# Design review: a minibinder for benzoquinone methyltransferase

A phenylalanine in a loop, just ahead of a beta strand, was the landmark of this site on benzoquinone methyltransferase from Actinomycetes. The site offered strand edges for backbone pairing, with hydrophobic side chains and a few charges around them.

Target sequence: MADASSFTGYDGRFDTIVDSTLFHSMPVESREGYLQSIVRAAAPGASYFVLVFDRAAIPEGPINAVTEDELRAAVSKYWIIDEIKPARLYARFPAGFAGMPALLDIREEPNGLQSIGGWLLSAHLG

Starting binder, 66 residues: MIGPLLFFDPIEGKIITVEFDEDDIESLLKKSPNYRIYYFTDEKGNRILVLKYKKEGFEEINIIEL

Modelled complex:
């Protein structure tokens, strides 16, 4: 994860920061640099949103899904957390997708989509 | 409102910036070969982001209520 885990040049720029499925896609050791980078880029009073896979839904594999406690512990170092609630993440996989992780909370959706359990975190800077 | 937005390409790990000042009208904020980002207000007044990512048959469509 090259750019998102360590960047500058946007100091105080953004009122809203949205992490949709990036949090579980980076190495765990990269989370600190990522969180520091986005805090630096955040304007006063900025909002931060994370949509991330639940570890209970993806218990193993290269995807770094999180428990609620793990997500809270990482984010609360830098942000005032307003809410963490269950959410669904939606995907369509190509036919014969061999890299599909073992999923324990998958749901069939309309139009060939599937959904997987996750967390939606909302937070802000004080 | 939601102001300037920072998003990320979840596969490439790249920064996506969207600078806009908008009303509650449906709009396409960003379009690229691999992703589209939409912002709109639903009929109850909730502010909704829809993030679509598509590459090599894999598609991800995520909805975040702000």
């Amino acid at each position: 994860m090259a750019d998102a885990s360590s960047f500058t040049g946007y100091d105080g720029r953004f009122d809203t920061i949205v992490d949709s499925t990036l949090f579980h896609s980076m190495p765990v050791e990269s989370r600190e640099g990522y969180l520091q980078s986005i805090v630096r880029a955040a304007a006063p009073g900025a909002s931060y949103f994370v949509l991330v896979f639940d570890r209970a839904a993806i218990p193993e594999g290269p995807i770094n899904a999180v428990t609620e406690d793990e997500l809270r512990a990482a984010v609360s170092k830098y942000w005032i957390i307003d809410e963490i609630k269950p959410a669904r993440l939606y995907a369509r996989f190509p036919a014969g997708f061999a890299g599909m992780p073992a999923l324990l909370d998958i749901r069939e959706e309309p139009n060939g989509l599937q959904s997987i359990g996750g967390w939606l975190l909302s937070a802000h800077l004080g | 409102m939601i102001g300037p937005l920072l998003f990320f390409d979840p596969i490439e790990g790249k920064i996506i910036t969207v600078e806009f000042d908008e009303d509650d009208i449906e709009s396409l904020l960003k379009k690229s070969p691999n992703y589209r980002i939409y912002y709109f207000t639903d009929e109850k007044g909730n502010r909704i982001l829809v993030l679509k990512y598509k590459k090599e048959g894999f598609e991800e469509i995520n909805i975040i209520e702000l």

Every structure and effect reported here was computed rather than measured.

At the start, the binder's first strand paired with target Val18, and its sixth strand with target Tyr90 and Arg92. Each step mutated the best design so far.

## 1. Pro10 to Leu, Gly13 to Phe

Binder Pro10, in a loop, and Gly13, in the second strand, had no stable contact with the target. With Leu and Phe in their places, the starting design was predicted to remain by far the better binder, and it was kept. Neither new residue engaged the target, so contacts did not explain the loss. Proline and glycine often support turns, and replacing them may have strained the hairpin.

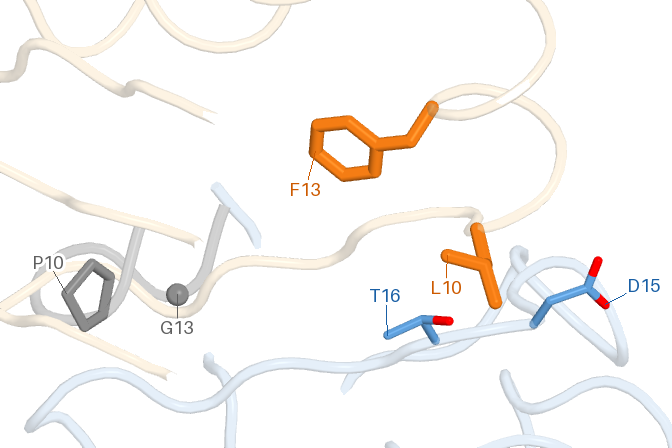
Gly13 to Phe and Pro10 to Leu, with the old binder overlaid on the new pose, old side chains gray, new ones orange, and target Asp15 and Thr16 blue. Dashes in these pictures mark polar contacts in a single prediction; a bond that most other predictions lack is treated as absent in the text.

## 2. Pro4 to Leu, Glu22 to Leu, Glu60 to Gln

Binder Pro4, in the first strand, rested on target Phe14. Binder Glu22 grazed target Thr16, while Glu60 grazed target Thr21, Tyr90 and Ala91. The variant's predicted binding was judged better, and it became the best design so far.

Binder Leu4 packed against target Tyr10 and Phe14 and formed backbone hydrogen bonds with target Thr16 and Val18. Binder Met1 and Ile2 gained contacts around target Phe14 and Asp15, while positions 22 and 60 stayed peripheral. Proline lacks a backbone NH, so replacing it probably let the strand pairing extend, although this mutation was not tested alone.

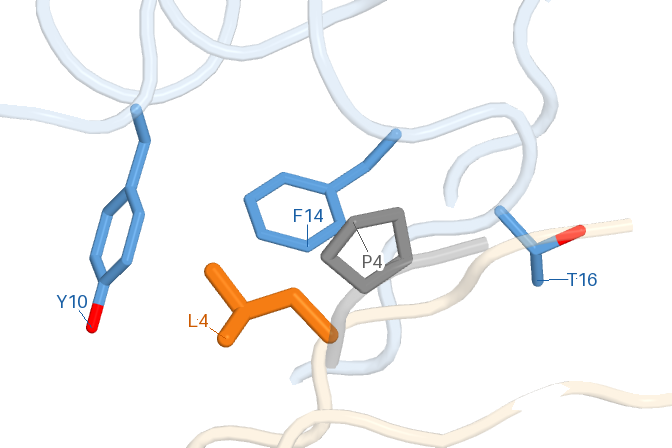
Pro4 to Leu with target Tyr10, Phe14 and Thr16, the old binder overlaid on the new pose.

## 3. Leu4 to Ile, Glu19 to Asp

Binder Leu4 lay against target Tyr10 and Phe14, and binder Glu19 formed a salt bridge with target Arg13. The mutations were predicted to be neutral for binding and were not kept. Ile4 preserved the backbone pairing and traded target Tyr10 for Ile17. The shorter Asp19 still touched target Phe14 but lost the salt bridge, suggesting that the bridge was dispensable.

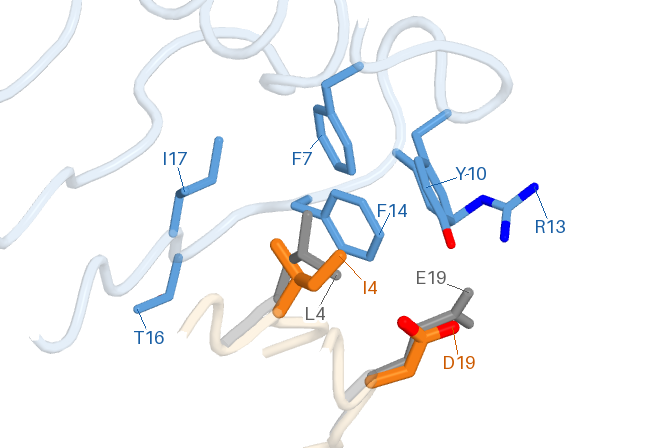
Leu4 to Ile and Glu19 to Asp, with target Tyr10, Arg13, Phe14 and Ile17.

## 4. Ile2 to Arg, Thr41 to Lys

Binder Ile2 touched target Phe14 and paired with the backbone of target Asp15 and Thr16. Binder Thr41, in the fourth strand, had no lasting target contact. The mutations were expected to make the binder more potent, and both were carried forward.

Arg2 kept those contacts despite lying near the like charge of target Arg13, and Lys41 stayed off the interface. Binder Leu4 gained target Ile17, binder Leu22 gained target Asp15, and binder Leu6 moved from target Ile38 to Tyr34. Binder Glu65 lost a salt bridge to target Lys85. These shifts did not clearly explain the gain or single out either mutation.

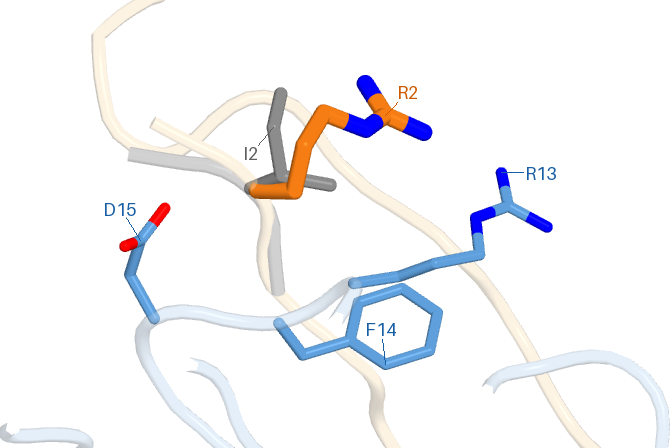
Ile2 to Arg beside target Arg13, Phe14 and Asp15.

## 5. Phe7 to Asn, Leu49 to Tyr

Binder Phe7 brushed target Ser20, and binder Leu49, in the fifth strand, covered target Val18. Against this variant, the best design so far was predicted to remain the better binder, and it stayed. Asn7 hydrogen-bonded to target Ser20, and Tyr49 left target Val18 for Ser20. A polar bond may have been poor compensation for lost hydrophobic packing, either at the interface or within the binder.

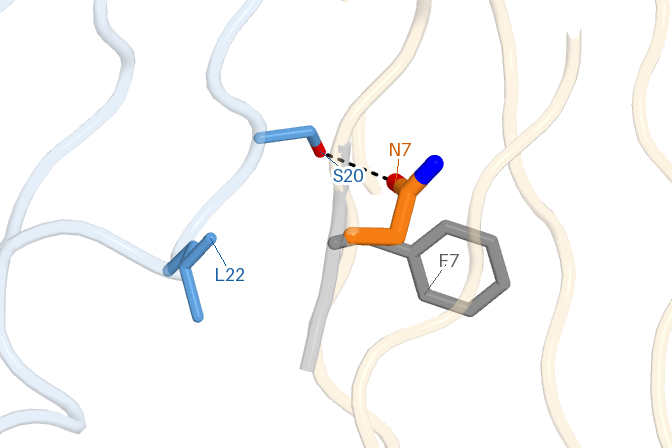
Phe7 to Asn with target Ser20 and Leu22.

## 6. Leu22 to Glu, Ile48 to Tyr, Lys55 to Phe

Binder Leu22, in a loop, leaned on target Asp15 and Thr16, while Ile48 and Lys55 in its fifth strand had no steady target partner. Modelled binding was judged worse, and the variant was dropped. Glu22 hydrogen-bonded to target Thr16, and neither aromatic residue engaged the target. Binder Leu4, Leu6 and Phe8 each lost some packing, so the harm may have been indirect, with no single mutation clearly responsible.

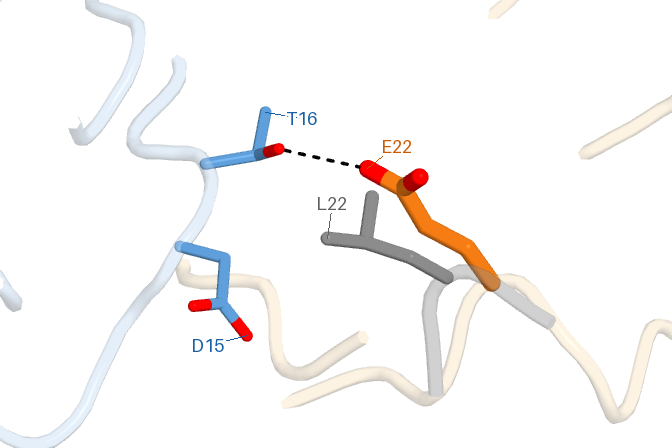
Leu22 to Glu beside target Asp15 and Thr16.

## 7. Met1 to Gln, Phe8 to His, Leu22 to Ile

Binder Met1 touched target Asp15, binder Phe8 sat on target Leu22 and Ser25, and binder Leu22 met target Asp15 and Thr16. The mutations were predicted to be neutral and were set aside. All the replacements kept those contacts, and His8 added a hydrogen bond to target Ser25. A more polar ring apparently suited this partly polar patch about as well.

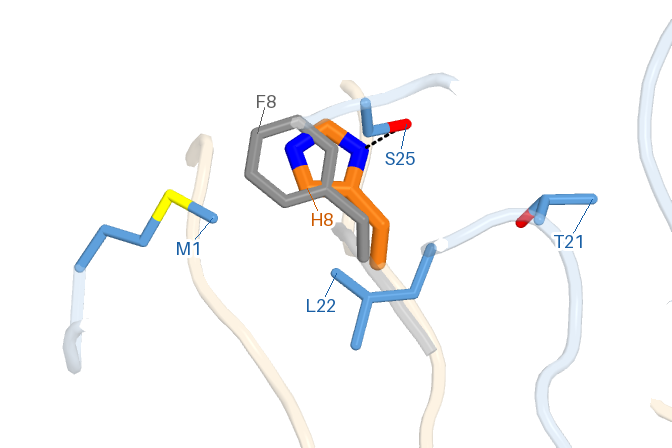
Phe8 to His with target Met1, Thr21, Leu22 and Ser25.

## 8. Leu22 to Ile, Ile25 to Val, Ile61 to Glu

Binder Ile61, in the sixth strand, paired with target Tyr90 and packed against target Leu113. In the binder's loop, Leu22 touched target Asp15 and Thr16, and Ile25 had no regular target contact. The variant was expected to be about equally potent and was not adopted. The loop contacts held, while Glu61 lost target Leu113 but kept its backbone bond, which may have mattered more than the side chain.

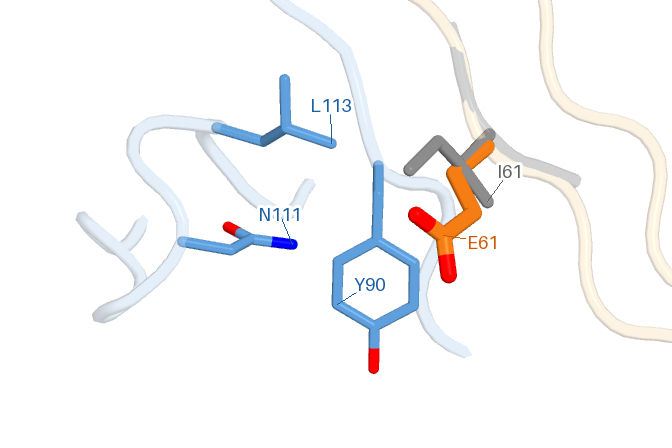
Ile61 to Glu with target Tyr90, Asn111 and Leu113.

## 9. Lys14 to Glu, Leu22 to Thr, Ile61 to Val

Binder Lys14 lay off the interface, whereas Leu22 met target Asp15 and Thr16, and Ile61 met target Tyr90 and Leu113. The variant was predicted to match the best design so far, which was retained. Val61 kept both contacts, binder Glu14 gained none, and Thr22 only skimmed target Thr16. Close packing by that binder loop therefore seemed optional.

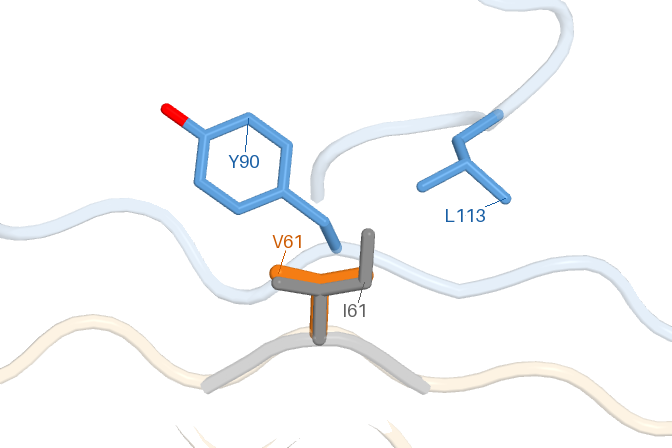
Ile61 to Val beside target Tyr90 and Leu113.

## 10. Arg2 to Thr, Glu65 to His

Binder Arg2 lay on target Phe14 near Arg13, and binder Glu65 lightly touched target Phe49 and Leu120. Computed binding was judged equivalent, and neither mutation was kept. Thr2 preserved the packing and backbone bonds without the like-charge pairing, and His65 remained marginal. Position 2 did not appear to need a positive charge.

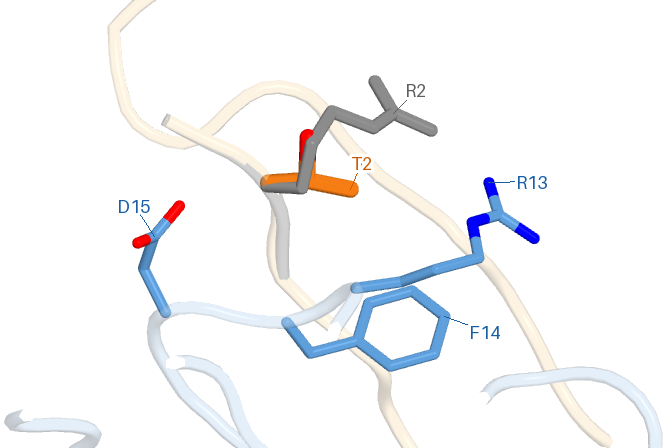
Arg2 to Thr with target Arg13, Phe14 and Asp15.

## 11. Phe8 to Tyr, Glu65 to Pro

Binder Phe8 rested on target Leu22 and Ser25, with binder Glu65 at the fringe of target Phe49 and Leu120. The predicted effect on binding was neutral, so the pair was left out. Tyr8 added packing against target Met1 and Ala2 and a hydrogen bond to that methionine's backbone. Pro65 settled on target Leu120. Chain ends are often mobile, which may explain why reaching the target's N terminus brought no evident gain.

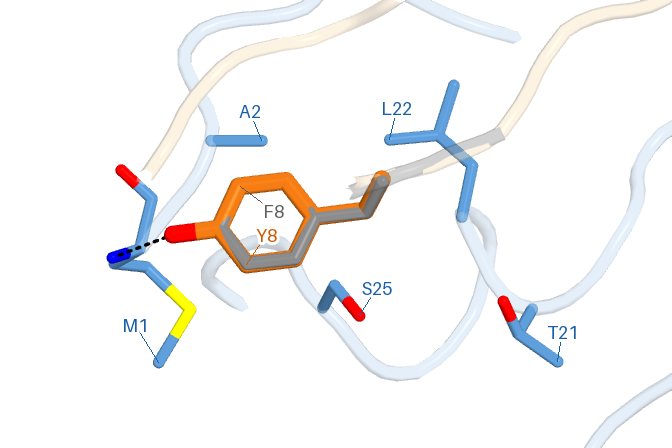
Phe8 to Tyr with target Met1, Ala2, Leu22 and Ser25.

## 12. Glu56 to Arg, Gln60 to Asn, Glu65 to Lys

These binder residues made only glancing contacts: Glu56 with target Pro94, Gln60 around target Tyr90, and Glu65 with target Phe49 and Leu120. The mutations were expected to leave potency about the same and were not retained. Asn60 hydrogen-bonded to the backbone of target Tyr90, Lys65 approached target Lys85, and Arg56 stayed peripheral. Tolerance of both charge reversals suggested that this rim was insensitive to charge.

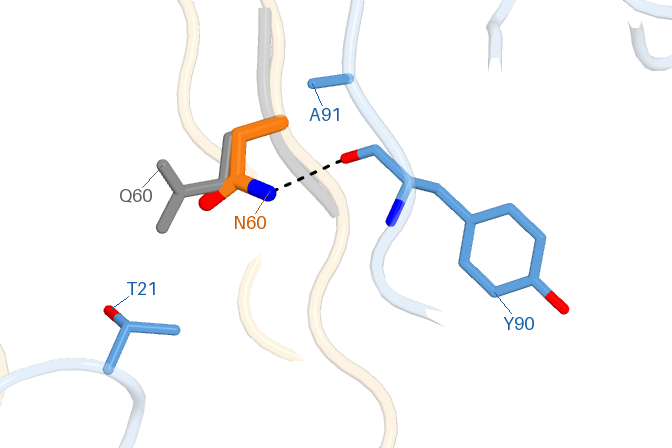
Gln60 to Asn with target Thr21, Tyr90 and Ala91.

## 13. Arg2 to Lys, Leu4 to Glu, Phe58 to Lys

Binder Arg2 and Leu4 both touched target Phe14, with Leu4 also on target Ile17, while binder Phe58 lay against target Phe93. The best design so far was predicted to bind far better than this variant, which was discarded.

The variant could not be placed reliably on the target, so its contacts were unknown. Putting charges against hydrophobic patches from both pairing strands was the likely cause, though the mutations' separate effects could not be resolved.

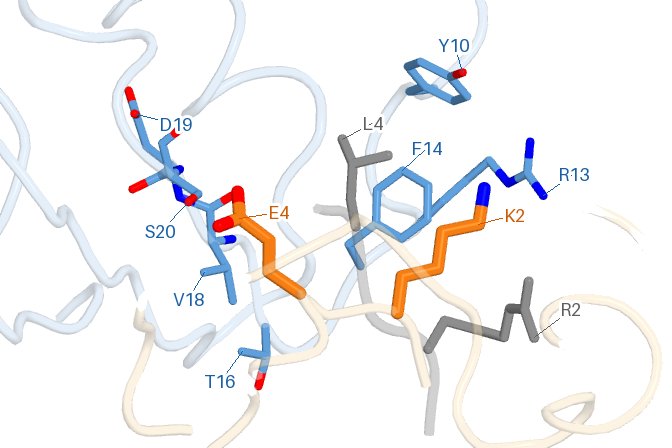
Leu4 to Glu and Arg2 to Lys, overlaid on the earlier design's pose, with target Tyr10, Arg13, Phe14, Thr16 and Val18.

## 14. Phe7 to Tyr, Ile11 to Phe, Thr17 to Arg

Binder Phe7 grazed target Ser20, Ile11 packed against target Phe97, and Thr17 grazed target Tyr10. Predicted binding was judged equivalent, and the variant was not taken forward. Tyr7 stayed marginal, Phe11 kept target Phe97, and Arg17 hydrogen-bonded to the backbone of target Ala4. Unlike the asparagine of step 5, tyrosine preserved a ring at position 7, perhaps explaining its tolerance.

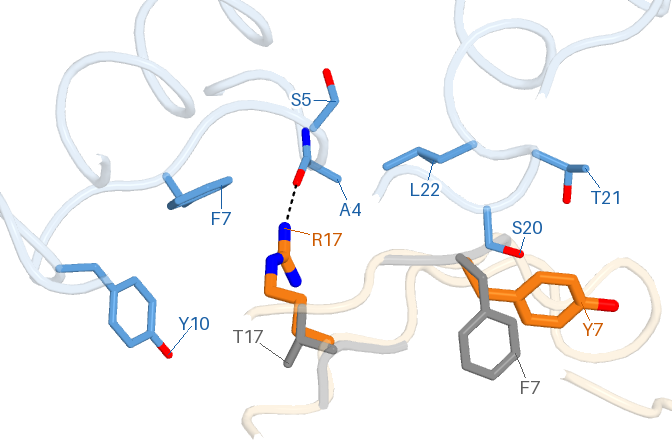
Thr17 to Arg and Phe7 to Tyr, with target Ala4, Tyr10, Ser20 and Thr21.

## 15. Arg2 to Tyr, Leu6 to Tyr

Binder Arg2 sat on target Phe14, and binder Leu6 nestled among target Phe7, Leu22 and Tyr34. The tyrosines were predicted to be neutral for binding and were not kept. Tyr2 stayed on target Phe14, while Tyr6 exchanged target Tyr34 for Ile17 and Ile38, and both kept their backbone bonds. Binder Leu4 lost target Ile17, so the larger ring may simply have redistributed the packing.

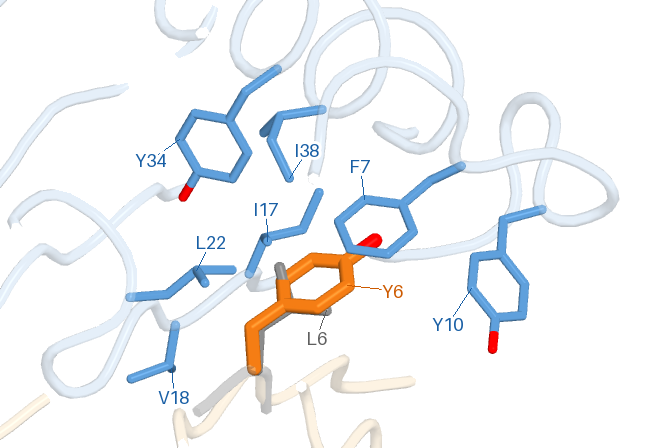
Leu6 to Tyr among target Phe7, Ile17, Leu22, Tyr34 and Ile38.

## 16. Arg2 to Ile, Leu22 to Glu

Binder Arg2 paired with target Asp15 and Thr16, which binder Leu22 also touched. Expected potency was about unchanged, and the best design so far stood. Ile2 kept the pairing, and Glu22 hydrogen-bonded to target Thr16 despite the nearby negative charge of target Asp15.

This suggested that Glu22 alone had not caused the loss in step 6. It also cautioned against crediting Arg2 for the gain in step 4.

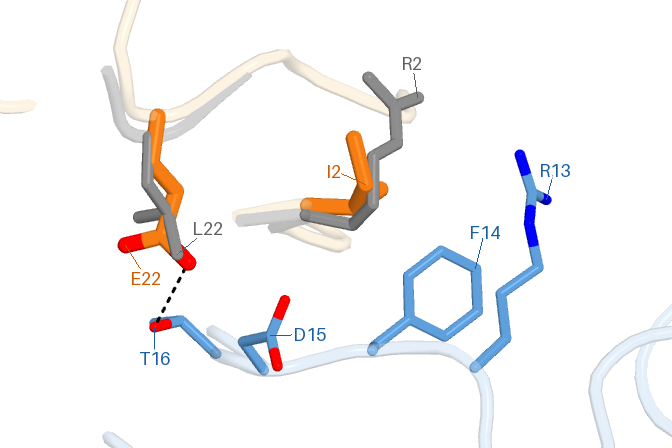
Arg2 to Ile and Leu22 to Glu, with target Arg13, Phe14, Asp15 and Thr16.

## 17. Glu56 to Asp, Glu65 to Asn

Binder Glu56 skimmed target Pro94, and binder Glu65 skimmed target Phe49 and Leu120. The variant was predicted to match the best design so far and did not replace it. Both shorter side chains made the same faint contacts, consistent with rim positions that contributed little.

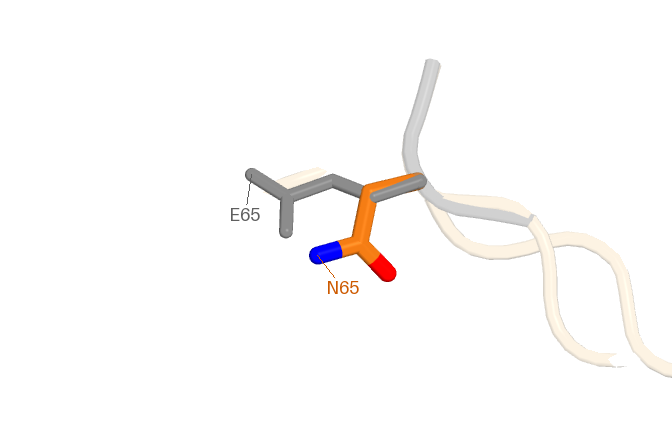
Glu65 to Asn, with no target residue near enough to be drawn.

## 18. Gly3 to Phe, Phe7 to Thr, Leu66 to Met

In the binder's first strand, Gly3 brushed target Phe14 and Thr16, and Phe7 brushed target Ser20. Its terminal Leu66 rested on target Phe49. Modelled binding was judged worse, and the mutations were dropped.

Phe3 packed against target Thr16, Thr7 hydrogen-bonded to the backbone of target Ser20, and Met66 kept target Phe49. Binder Leu22 lost its packing, possibly displaced by Phe3. As in step 5, a small polar residue at position 7 accompanied a loss, although neither step isolated it.

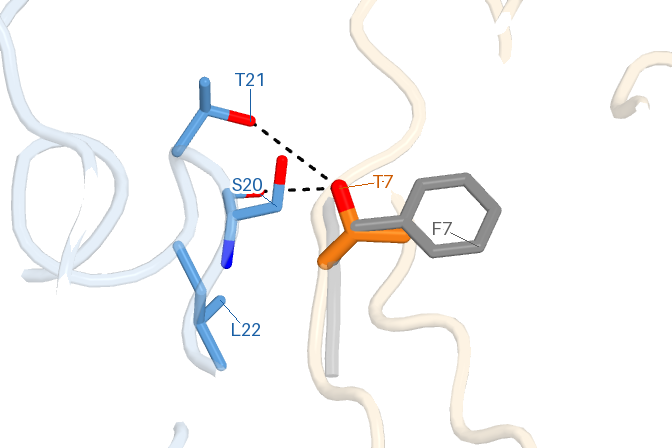
Phe7 to Thr with target Ser20, Thr21 and Leu22.

## 19. Gly3 to Ala, Asn62 to Leu, Glu65 to Arg

Binder Asn62 hydrogen-bonded to target Ser20 and touched target Leu51, while binder Gly3 and Glu65 made only light contacts. The set was predicted to be neutral and was not adopted. Leu62 gave up the hydrogen bond and packed against target Thr21, Leu51 and Leu89, plausibly an even trade. Ala3 met target Thr16, and Arg65 lay near target Lys85.

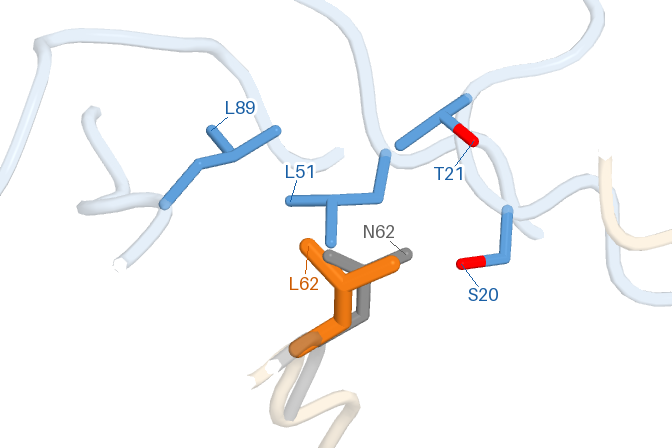
Asn62 to Leu with target Ser20, Thr21, Leu51 and Leu89.

## The resulting design and what the target favored

The best design overall came from step 4 and was predicted to bind far better than the start. It carried Ile2 to Arg, Pro4 to Leu, Glu22 to Leu, Thr41 to Lys and Glu60 to Gln.

Final sequence: MRGLLLFFDPIEGKIITVEFDLDDIESLLKKSPNYRIYYFKDEKGNRILVLKYKKEGFEQINIIEL

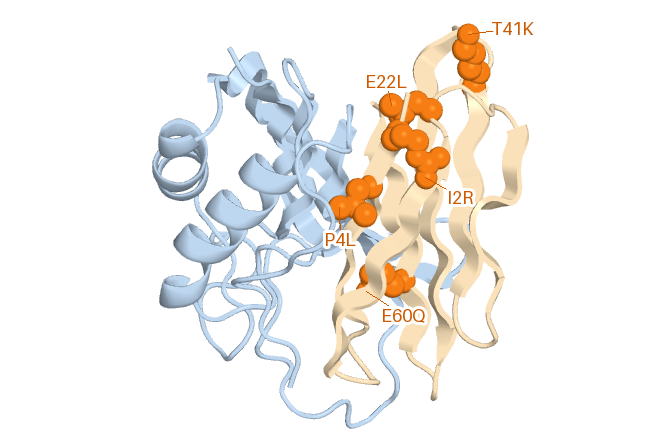
The final complex, with the target pale blue, the binder pale orange and side chains that differ from the start as orange spheres.

The predictions favored a binder that paired along both target strands. Binder positions 2, 4 and 6 bonded to the target backbone from Asp15 to Ser20, and positions 59 and 61 to target Arg92 and Tyr90. Positions 2 and 61 accepted varied side chains while that pairing held.

Around this framework, they favored hydrophobic side chains: Leu or Ile at binder position 4 against target Phe14 and Ile17, Leu or Tyr at 6 against target Phe7 and Leu22, and an aromatic ring at 8 by target Leu22 and Ser25. The best design also kept Leu49 and Ile64 on target Val18, and Phe58 on target Phe93. Binder positions 22, 56, 60 and 65 were permissive, and added side-chain hydrogen bonds brought no evident benefit.

The changes to avoid were all inferred from combined mutations. On the binder, the predictions disfavored proline at 4, charges at 4 and 58, small polar residues at 7 alongside bulky ones at 3 or 49, and the joint replacement of Pro10 and Gly13.